Editing a minibinder against a Haemophilus prophage regulatory protein

The only tryptophan in this sequence of the Haemophilus prophage CP4-57 regulatory protein sat in the binding site, which it shared with leucines, valines and arginines. Every contact and outcome below reflects how a structure prediction model saw that interface, and none was measured in a lab.

The target sequence: MPDKTTTPSNDTEQAPRFLRRKSTAERLGVSLTTLDDWRNPKAKRYRPDFPKAIKVANGATCFLESEINAYVLKLANECRVS

The starting binder, 64 residues long: MSEQARFSAAITAFLDWTARNPKKAGRPILRQVRGIARNREEFIRVGESGSDAAFERFARKINS

Predicted starting complex, target first:
């Protein structure tokens, strides 16, 4: 079985992982209500830079795990600056 | 591996830990990012350890 000898891509996970809304909220430590507010442009707590949801084939709302992780990384890096 | 890449990996590992241990994580991740940033070198080492107990101790430290 050949190992990938990796360097050309920084996406080390080969298959994208989808998180449903509940799993996303759990990963971020927030309620579903808070998560939904972050996605809703009409909500006071709206976050326009929060990762966009994805509709999968059965119509369910999901998020890419990699985008959620990248969002948290972005915020942690910004805390040093601000 | 660069320090930035190590930090990125630690963030991913921490988020995986919080998904597996939601009650122990306790706080929204957005309230923890400042503590993570202030303790960046320790956080990287905790992430590299692969230890759930190390993550729990780190979370308690930054949330105190």
């Amino acid at each position: 079985m050949p190992d990938k000898t990796t360097t050309p891509s920084n996406d080390t996970e080969q298959a994208p992982r989808f998180l449903r809304r509940k799993s996303t909220a759990e990963r971020l430590g927030v309620s579903l209500t808070t998560l939904d507010d972050w996605r809703n442009p009409k909500a006071k707590r709206y976050r326009p830079d929060f990762p966009k949801a994805i509709k999968v084939a059965n119509g369910a709302t999901c998020f890419l795990e990699s985008e959620i992780n990248a969002y948290v990384l972005k915020l942690a890096n910004e805390c040093r600056v601000s | 591996m660069s320090e930035q890449a190590r930090f990125s990996a630690a963030i991913t590992a921490f988020l995986d830990w919080t998904a597996r241990n939601p009650k122990k994580a306790g706080r929204p991740i957005l309230r923890q990012v400042r503590g993570i940033a202030r303790n960046r070198e320790e956080f990287i080492r905790v992430g590299e350890s692969g230890s759930d107990a190390a993550f729990e101790r780190f979370a308690r430290k930054i949330n105190s």

The binder's first helix laid F7, I11 and L15 along the target's N69, V72, L73 and A76, while D16 formed a salt bridge with target R27. From the second helix, I29, L30 and V33 met a largely hydrophobic surface that included target L28, W38 and L75. A script chose the edits, applying each step to the best design so far, the incumbent.

Step 1 was P28N, at a binder loop proline that rested against target V30. The variant scored above the starting design and became the incumbent. Asparagine touched the same valine, so the contacts did not explain the gain, though removing proline's ring may have let the loop settle more comfortably.

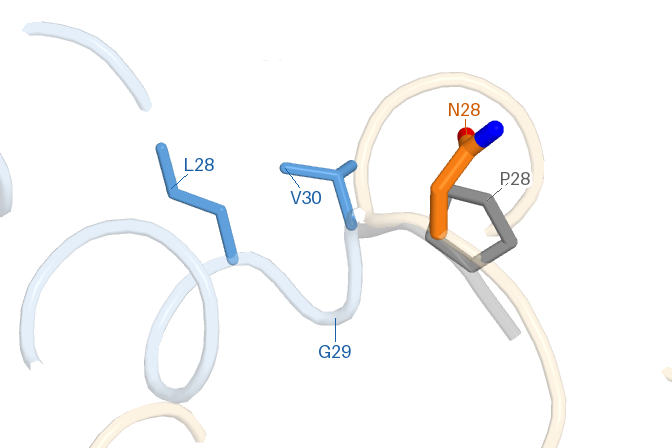
P28N beside target L28, G29 and V30, with the old side chain in gray, the new one in orange and target residues in blue. Throughout, dashed lines are the polar contacts of just the one model drawn; the description keeps to bonds found in a majority of the models.

Step 2, L30W, enlarged a second-helix leucine that lay against target W38 and R47. The edit was expected to reduce affinity sharply and was dropped. The binder could no longer be placed reliably, perhaps because this design had trouble accommodating the bulky ring.

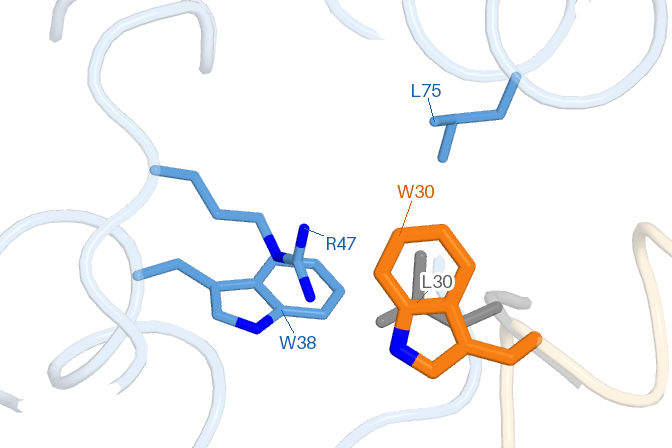
L30W with target W38, R47 and L75.

In step 3, F7Q replaced a first-helix phenylalanine that covered target L73 and A76. The modelled interaction got weaker, and F7 stayed. Glutamine reached only L73, and binder S8 lost its contact with that leucine. A polar amide was probably a poor match for this nonpolar patch.

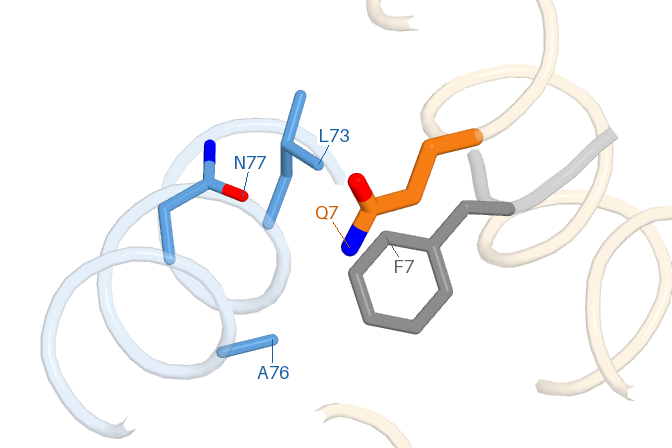
F7Q near target L73, A76 and N77.

Step 4 combined T12S, A19S and L30W. On the first helix, T12 grazed target N69 and A19 grazed target R27, while L30 still lay against target W38 and R47. The result was expected to be a stronger binder, and all three edits were carried forward.

S12 now hydrogen bonded to target N69 and S19 to target R27, and W30 added target L75 to the leucine's partners. Binder I29 also shifted, gaining target V30 while losing V72 and a backbone bond to L28. Since tryptophan alone had fared badly, the serines may have favored a placement with room for it, but neither serine was tested alone.

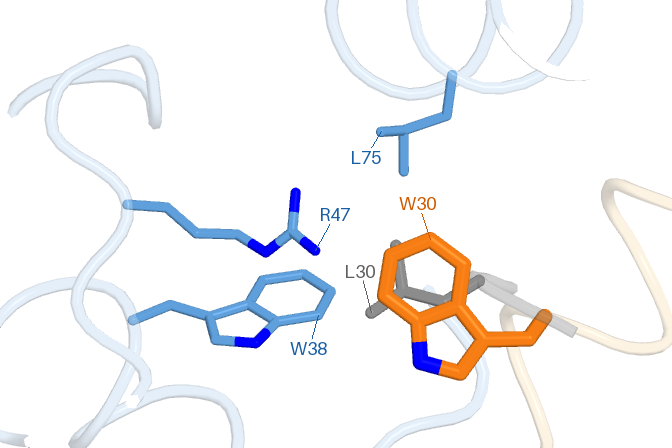
L30W, one of this step's edits, beside target W38, R47 and L75.

Step 5 made I29F in the second helix, where isoleucine touched target L28, V30 and W38 and shared a backbone hydrogen bond with G29. This design scored far above the incumbent and replaced it. Phenylalanine kept those contacts and also reached target L75, suggesting that its ring filled the hydrophobic space more completely. Nearby, binder R27 gained target G29 and S31, and binder A37 gained A76, while binder V33 let go of A76 and C79.

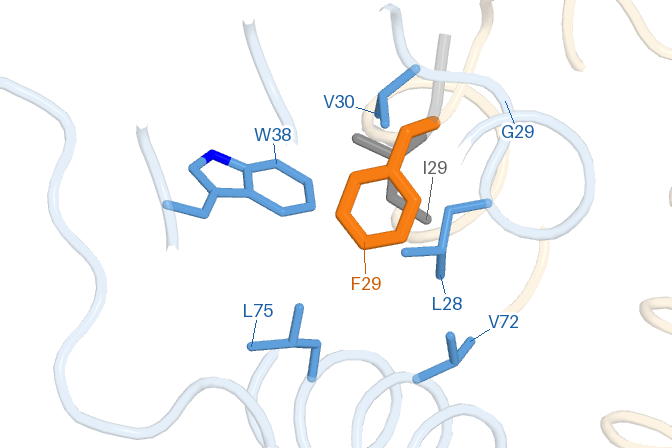
I29F among target L28, G29, V30, W38, V72 and L75.

Step 6 brought together Q4L, L15W and A37M. Q4 had brushed target L73 and N77, L15 had nestled against target R27, N69 and V72, and A37 had met target A76 and C79. The variant scored far below the incumbent and was discarded. No dependable binding arrangement emerged. Crowding at position 15 or 37 was plausible, but the edits could not be separated.

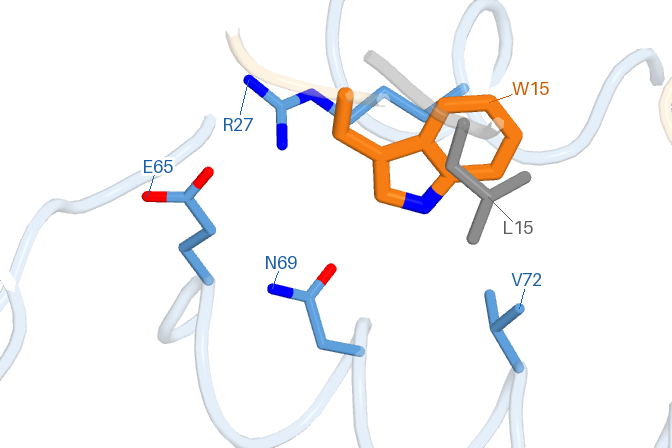
L15W with target R27, E65, N69 and V72.

Step 7, R40L, changed a third-helix arginine that hydrogen bonded to target N77. The modelled interaction became much weaker, so arginine remained. Leucine leaned on target R80 instead, and several contacts elsewhere disappeared. The bond to N77, which leucine's side chain cannot make, may have helped set the binder's position.

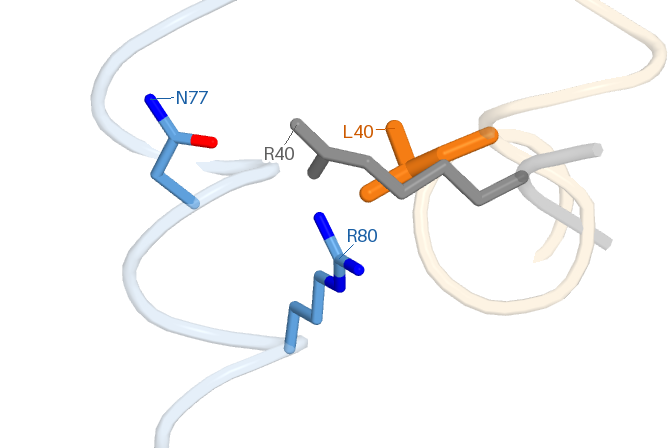
R40L near target N77 and R80.

Step 8 applied F7L, S19A and R34E. F7 had covered target L73 and A76, S19 had bonded to target R27, and R34 had rested on target C79. Together the edits were expected to reduce affinity greatly, and none was kept. L7 touched only L73, A19 met the arginine without a hydrogen bond, and E34 hardly reached C79. The missing hydroxyl or the reversed charge could each have contributed.

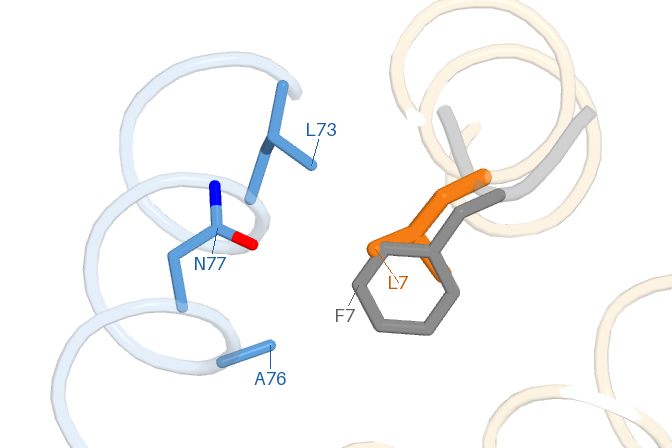
F7L, one of this step's edits, with target L73, A76 and N77.

Step 9 was P22N, at a binder loop proline lying against target E26. It scored far below the incumbent and was set aside. Asparagine only skimmed E26, and binder L15, T18 and S19 all lost hydrogen bonds to target R27, although S12 gained one. Proline's rigidity probably helped hold the end of the first helix in place.

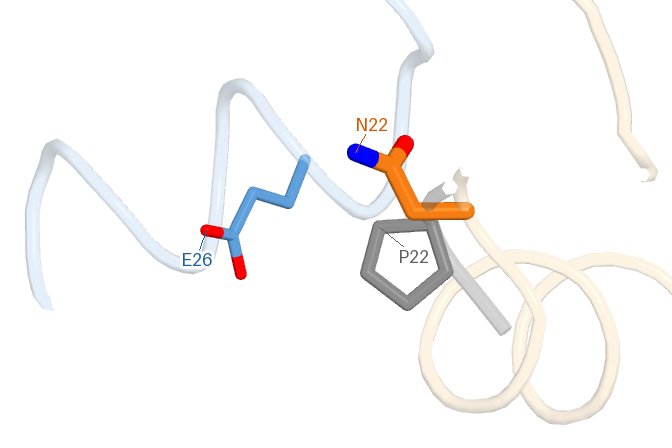
P22N beside target E26.

Step 10 made F7L alone, again replacing the ring over target L73 and A76. Predicted affinity was essentially unchanged, and the incumbent stood. Leucine lost the same contacts as glutamine had, while binder Q4 gained a hydrogen bond to target N77. Hydrophobic character therefore seemed more important here than reaching A76, and the loss in step 8 likely involved S19A, R34E or the combination.

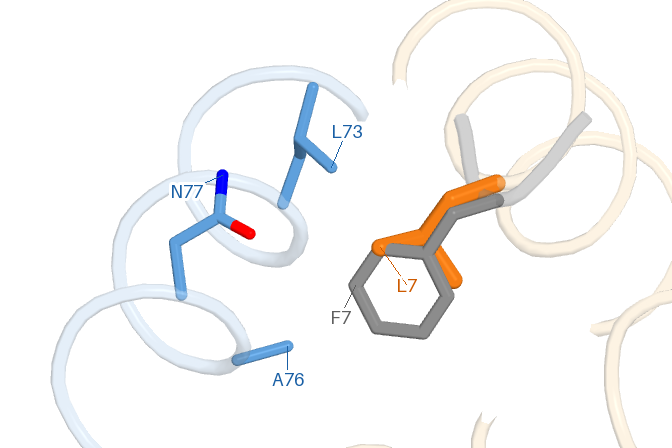
F7L near target L73, A76 and N77.

Step 11 joined I11L, T18R and F29V. I11 had sat against target V72 and L73, T18 had bonded to the backbone of target R27, and F29 had lain among target L28, V30, W38 and L75. The variant was expected to be a far weaker binder and was rejected. Its placement was too uncertain to read contacts from. Valine may have left a cavity, or the new arginine may have been repelled by the target's, but no edit was isolated.

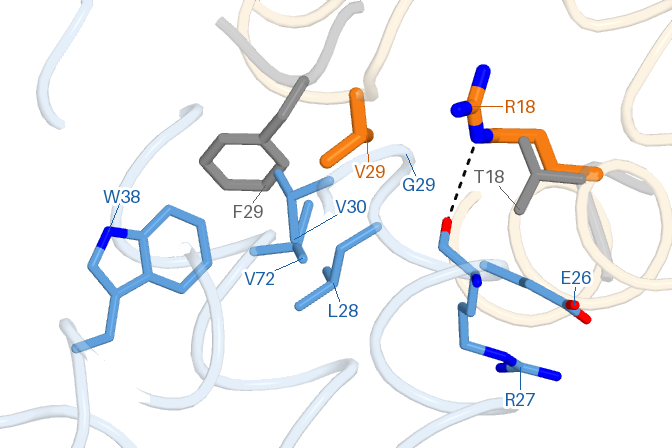
F29V and T18R with target E26, R27, L28, G29, V30, W38 and V72.

In step 12, R27L altered the binder's own R27, a loop residue stretched along target G29, V30 and S31. It scored about level with the incumbent and was not adopted. Leucine retained only V30, so the arginine's charge and longer reach apparently added little.

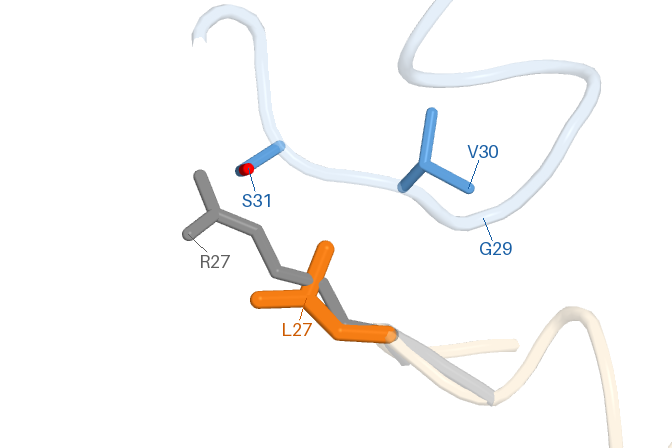
Binder R27L alongside target G29, V30 and S31.

Step 13, V33I, lengthened a second-helix valine in contact with target L75. The modelled interaction held steady, and valine stayed. Isoleucine added target C79, but binder A37 lost target A76, a trade that may have cancelled out.

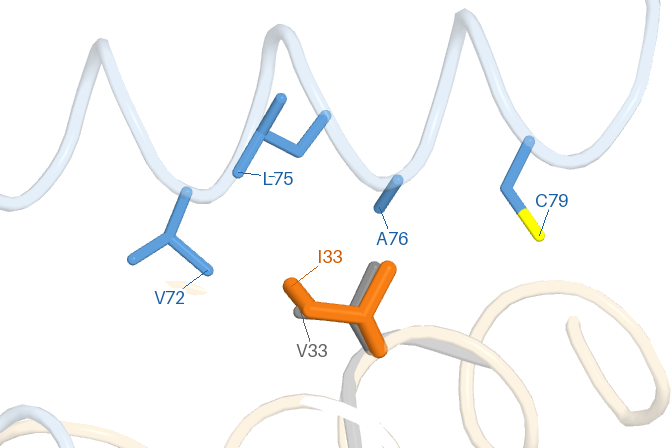
V33I with target V72, L75, A76 and C79.

Step 14 returned to the binder proline against target E26, this time with P22D. The modelled interaction weakened greatly, and proline was retained. Aspartate made no lasting contact, and binder N28 and F29 lost their backbone bonds to target G29. Repulsion from E26 was possible, but neutral asparagine had also done badly, making the loss of proline's shape the likelier shared cause.

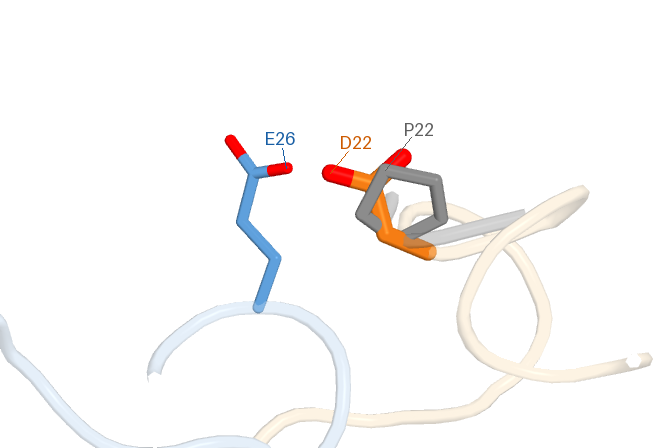
P22D beside target E26.

Step 15 combined D16L, I36V and R38P. D16 had paired with target R27 while sitting near the like-charged E65, I36 had grazed target A76, and R38 had touched target V81. Scoring far below the incumbent, the variant went no further. The prediction offered no trustworthy complex. Removing a salt bridge and putting proline into a helix were both plausible causes.

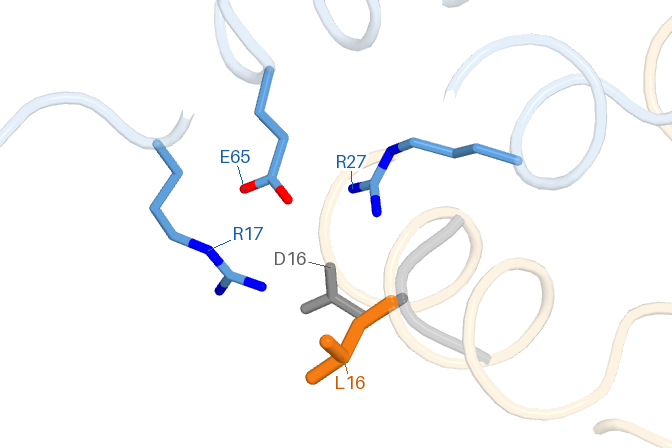
D16L, with the variant laid onto the earlier design's pose, near target R17, R27 and E65.

Step 16 was R34I, at the second-helix arginine resting on target C79. Expected affinity hardly moved, and the incumbent remained. Isoleucine found no steady partner, and binder W30 lost touch with target W38, suggesting that neither contact was essential.

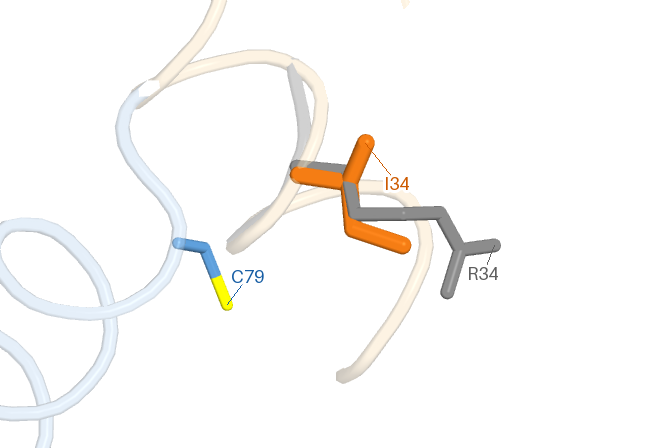
R34I near target C79.

Step 17, E41D, shortened a third-helix glutamate that had no regular contact with the target. The two designs scored about alike, so glutamate stayed. Aspartate kept the charge and also stayed clear of the target, which probably explained the tie.

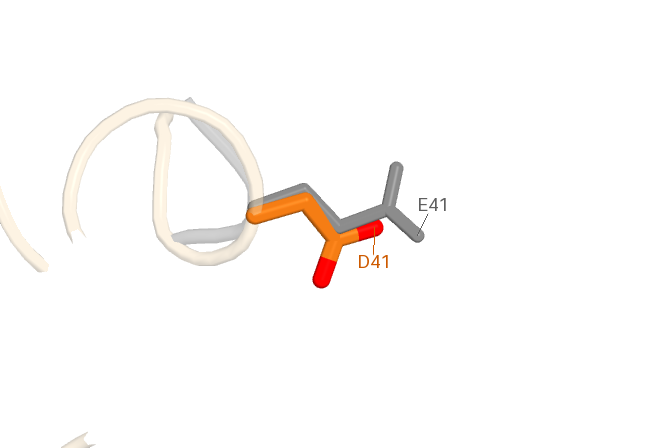
E41D, with no target residue close enough to be drawn.

In step 18, Q4A trimmed the first-helix glutamine that brushed target L73 and N77. The variant was expected to bind about as well and was not taken up. Alanine made no stable contact, implying that this edge of the interface contributed little.

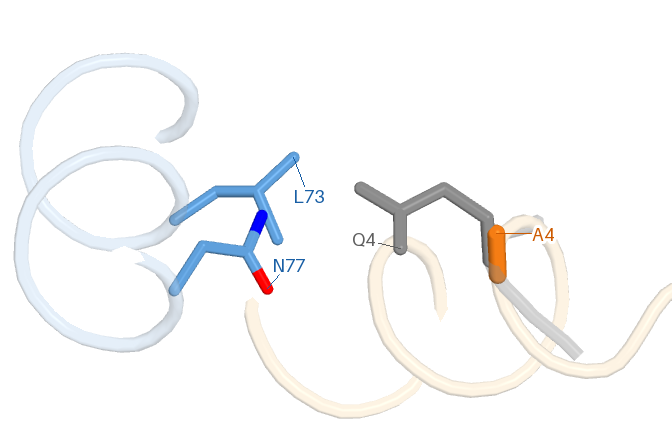
Q4A with target L73 and N77.

Step 19 made Q4E, F29I and W30L. Q4 had lightly touched target L73 and N77, F29 had met target L28, V30, W38 and L75, and W30 had met target W38, R47 and L75. The variant scored below the incumbent, which stayed. E4 had no steady partner, while I29 and L30 returned to their starting contacts, neither reaching L75. Binder L15 and T18 also lost hydrogen bonds to target R27. Losing the rings was the likeliest cause, although Q4E could not be excluded.

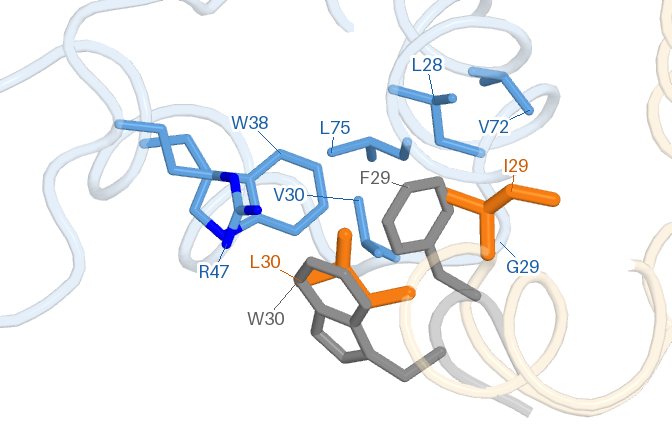
F29I and W30L among target L28, G29, V30, W38, R47, V72 and L75.

The best design was therefore the one from step 5, carrying T12S, A19S, P28N, I29F and L30W. It scored far above the start, and its interface was predicted with confidence.

Its sequence: MSEQARFSAAISAFLDWTSRNPKKAGRNFWRQVRGIARNREEFIRVGESGSDAAFERFARKINS

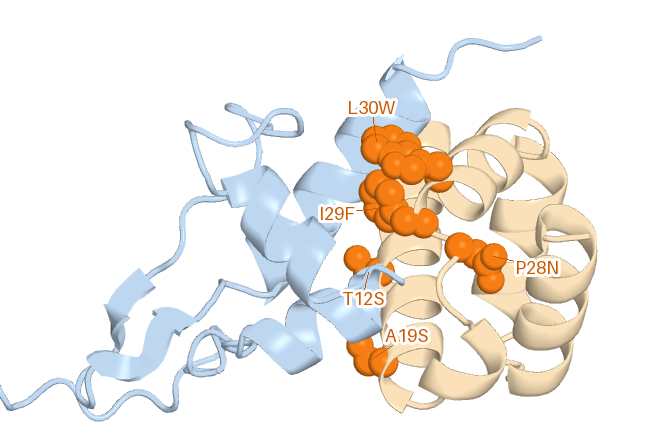
The whole final complex, with the target in pale blue, the binder in pale orange and side chains that differ from the start as orange spheres.

The predictions favored aromatic side chains against the target's W38 and L75. Phenylalanine at binder position 29 had the clearest support, while tryptophan at 30 was accepted only alongside serines at 12 and 19. Along target V72 and L73, the favored design kept a hydrophobic stripe at binder positions 7, 11 and 15, with either phenylalanine or leucine serving at 7. Polar partners surrounded it: S12 for target N69, D16, T18 and S19 for target R27, and R40 for target N77. Of these, only R40 was tested alone.

In the binder's loop, the predictions preferred proline at 22 but asparagine over proline at 28, and they tolerated the single edits tried at 4, 27, 33, 34 and 41. They argued against glutamine at 7, leucine at 40, and asparagine or aspartate at 22. With less certainty, because the edits came in groups, they also disfavored shrinking F29, enlarging L15 or A37, removing the polar groups that faced target R27, and placing proline in the second helix.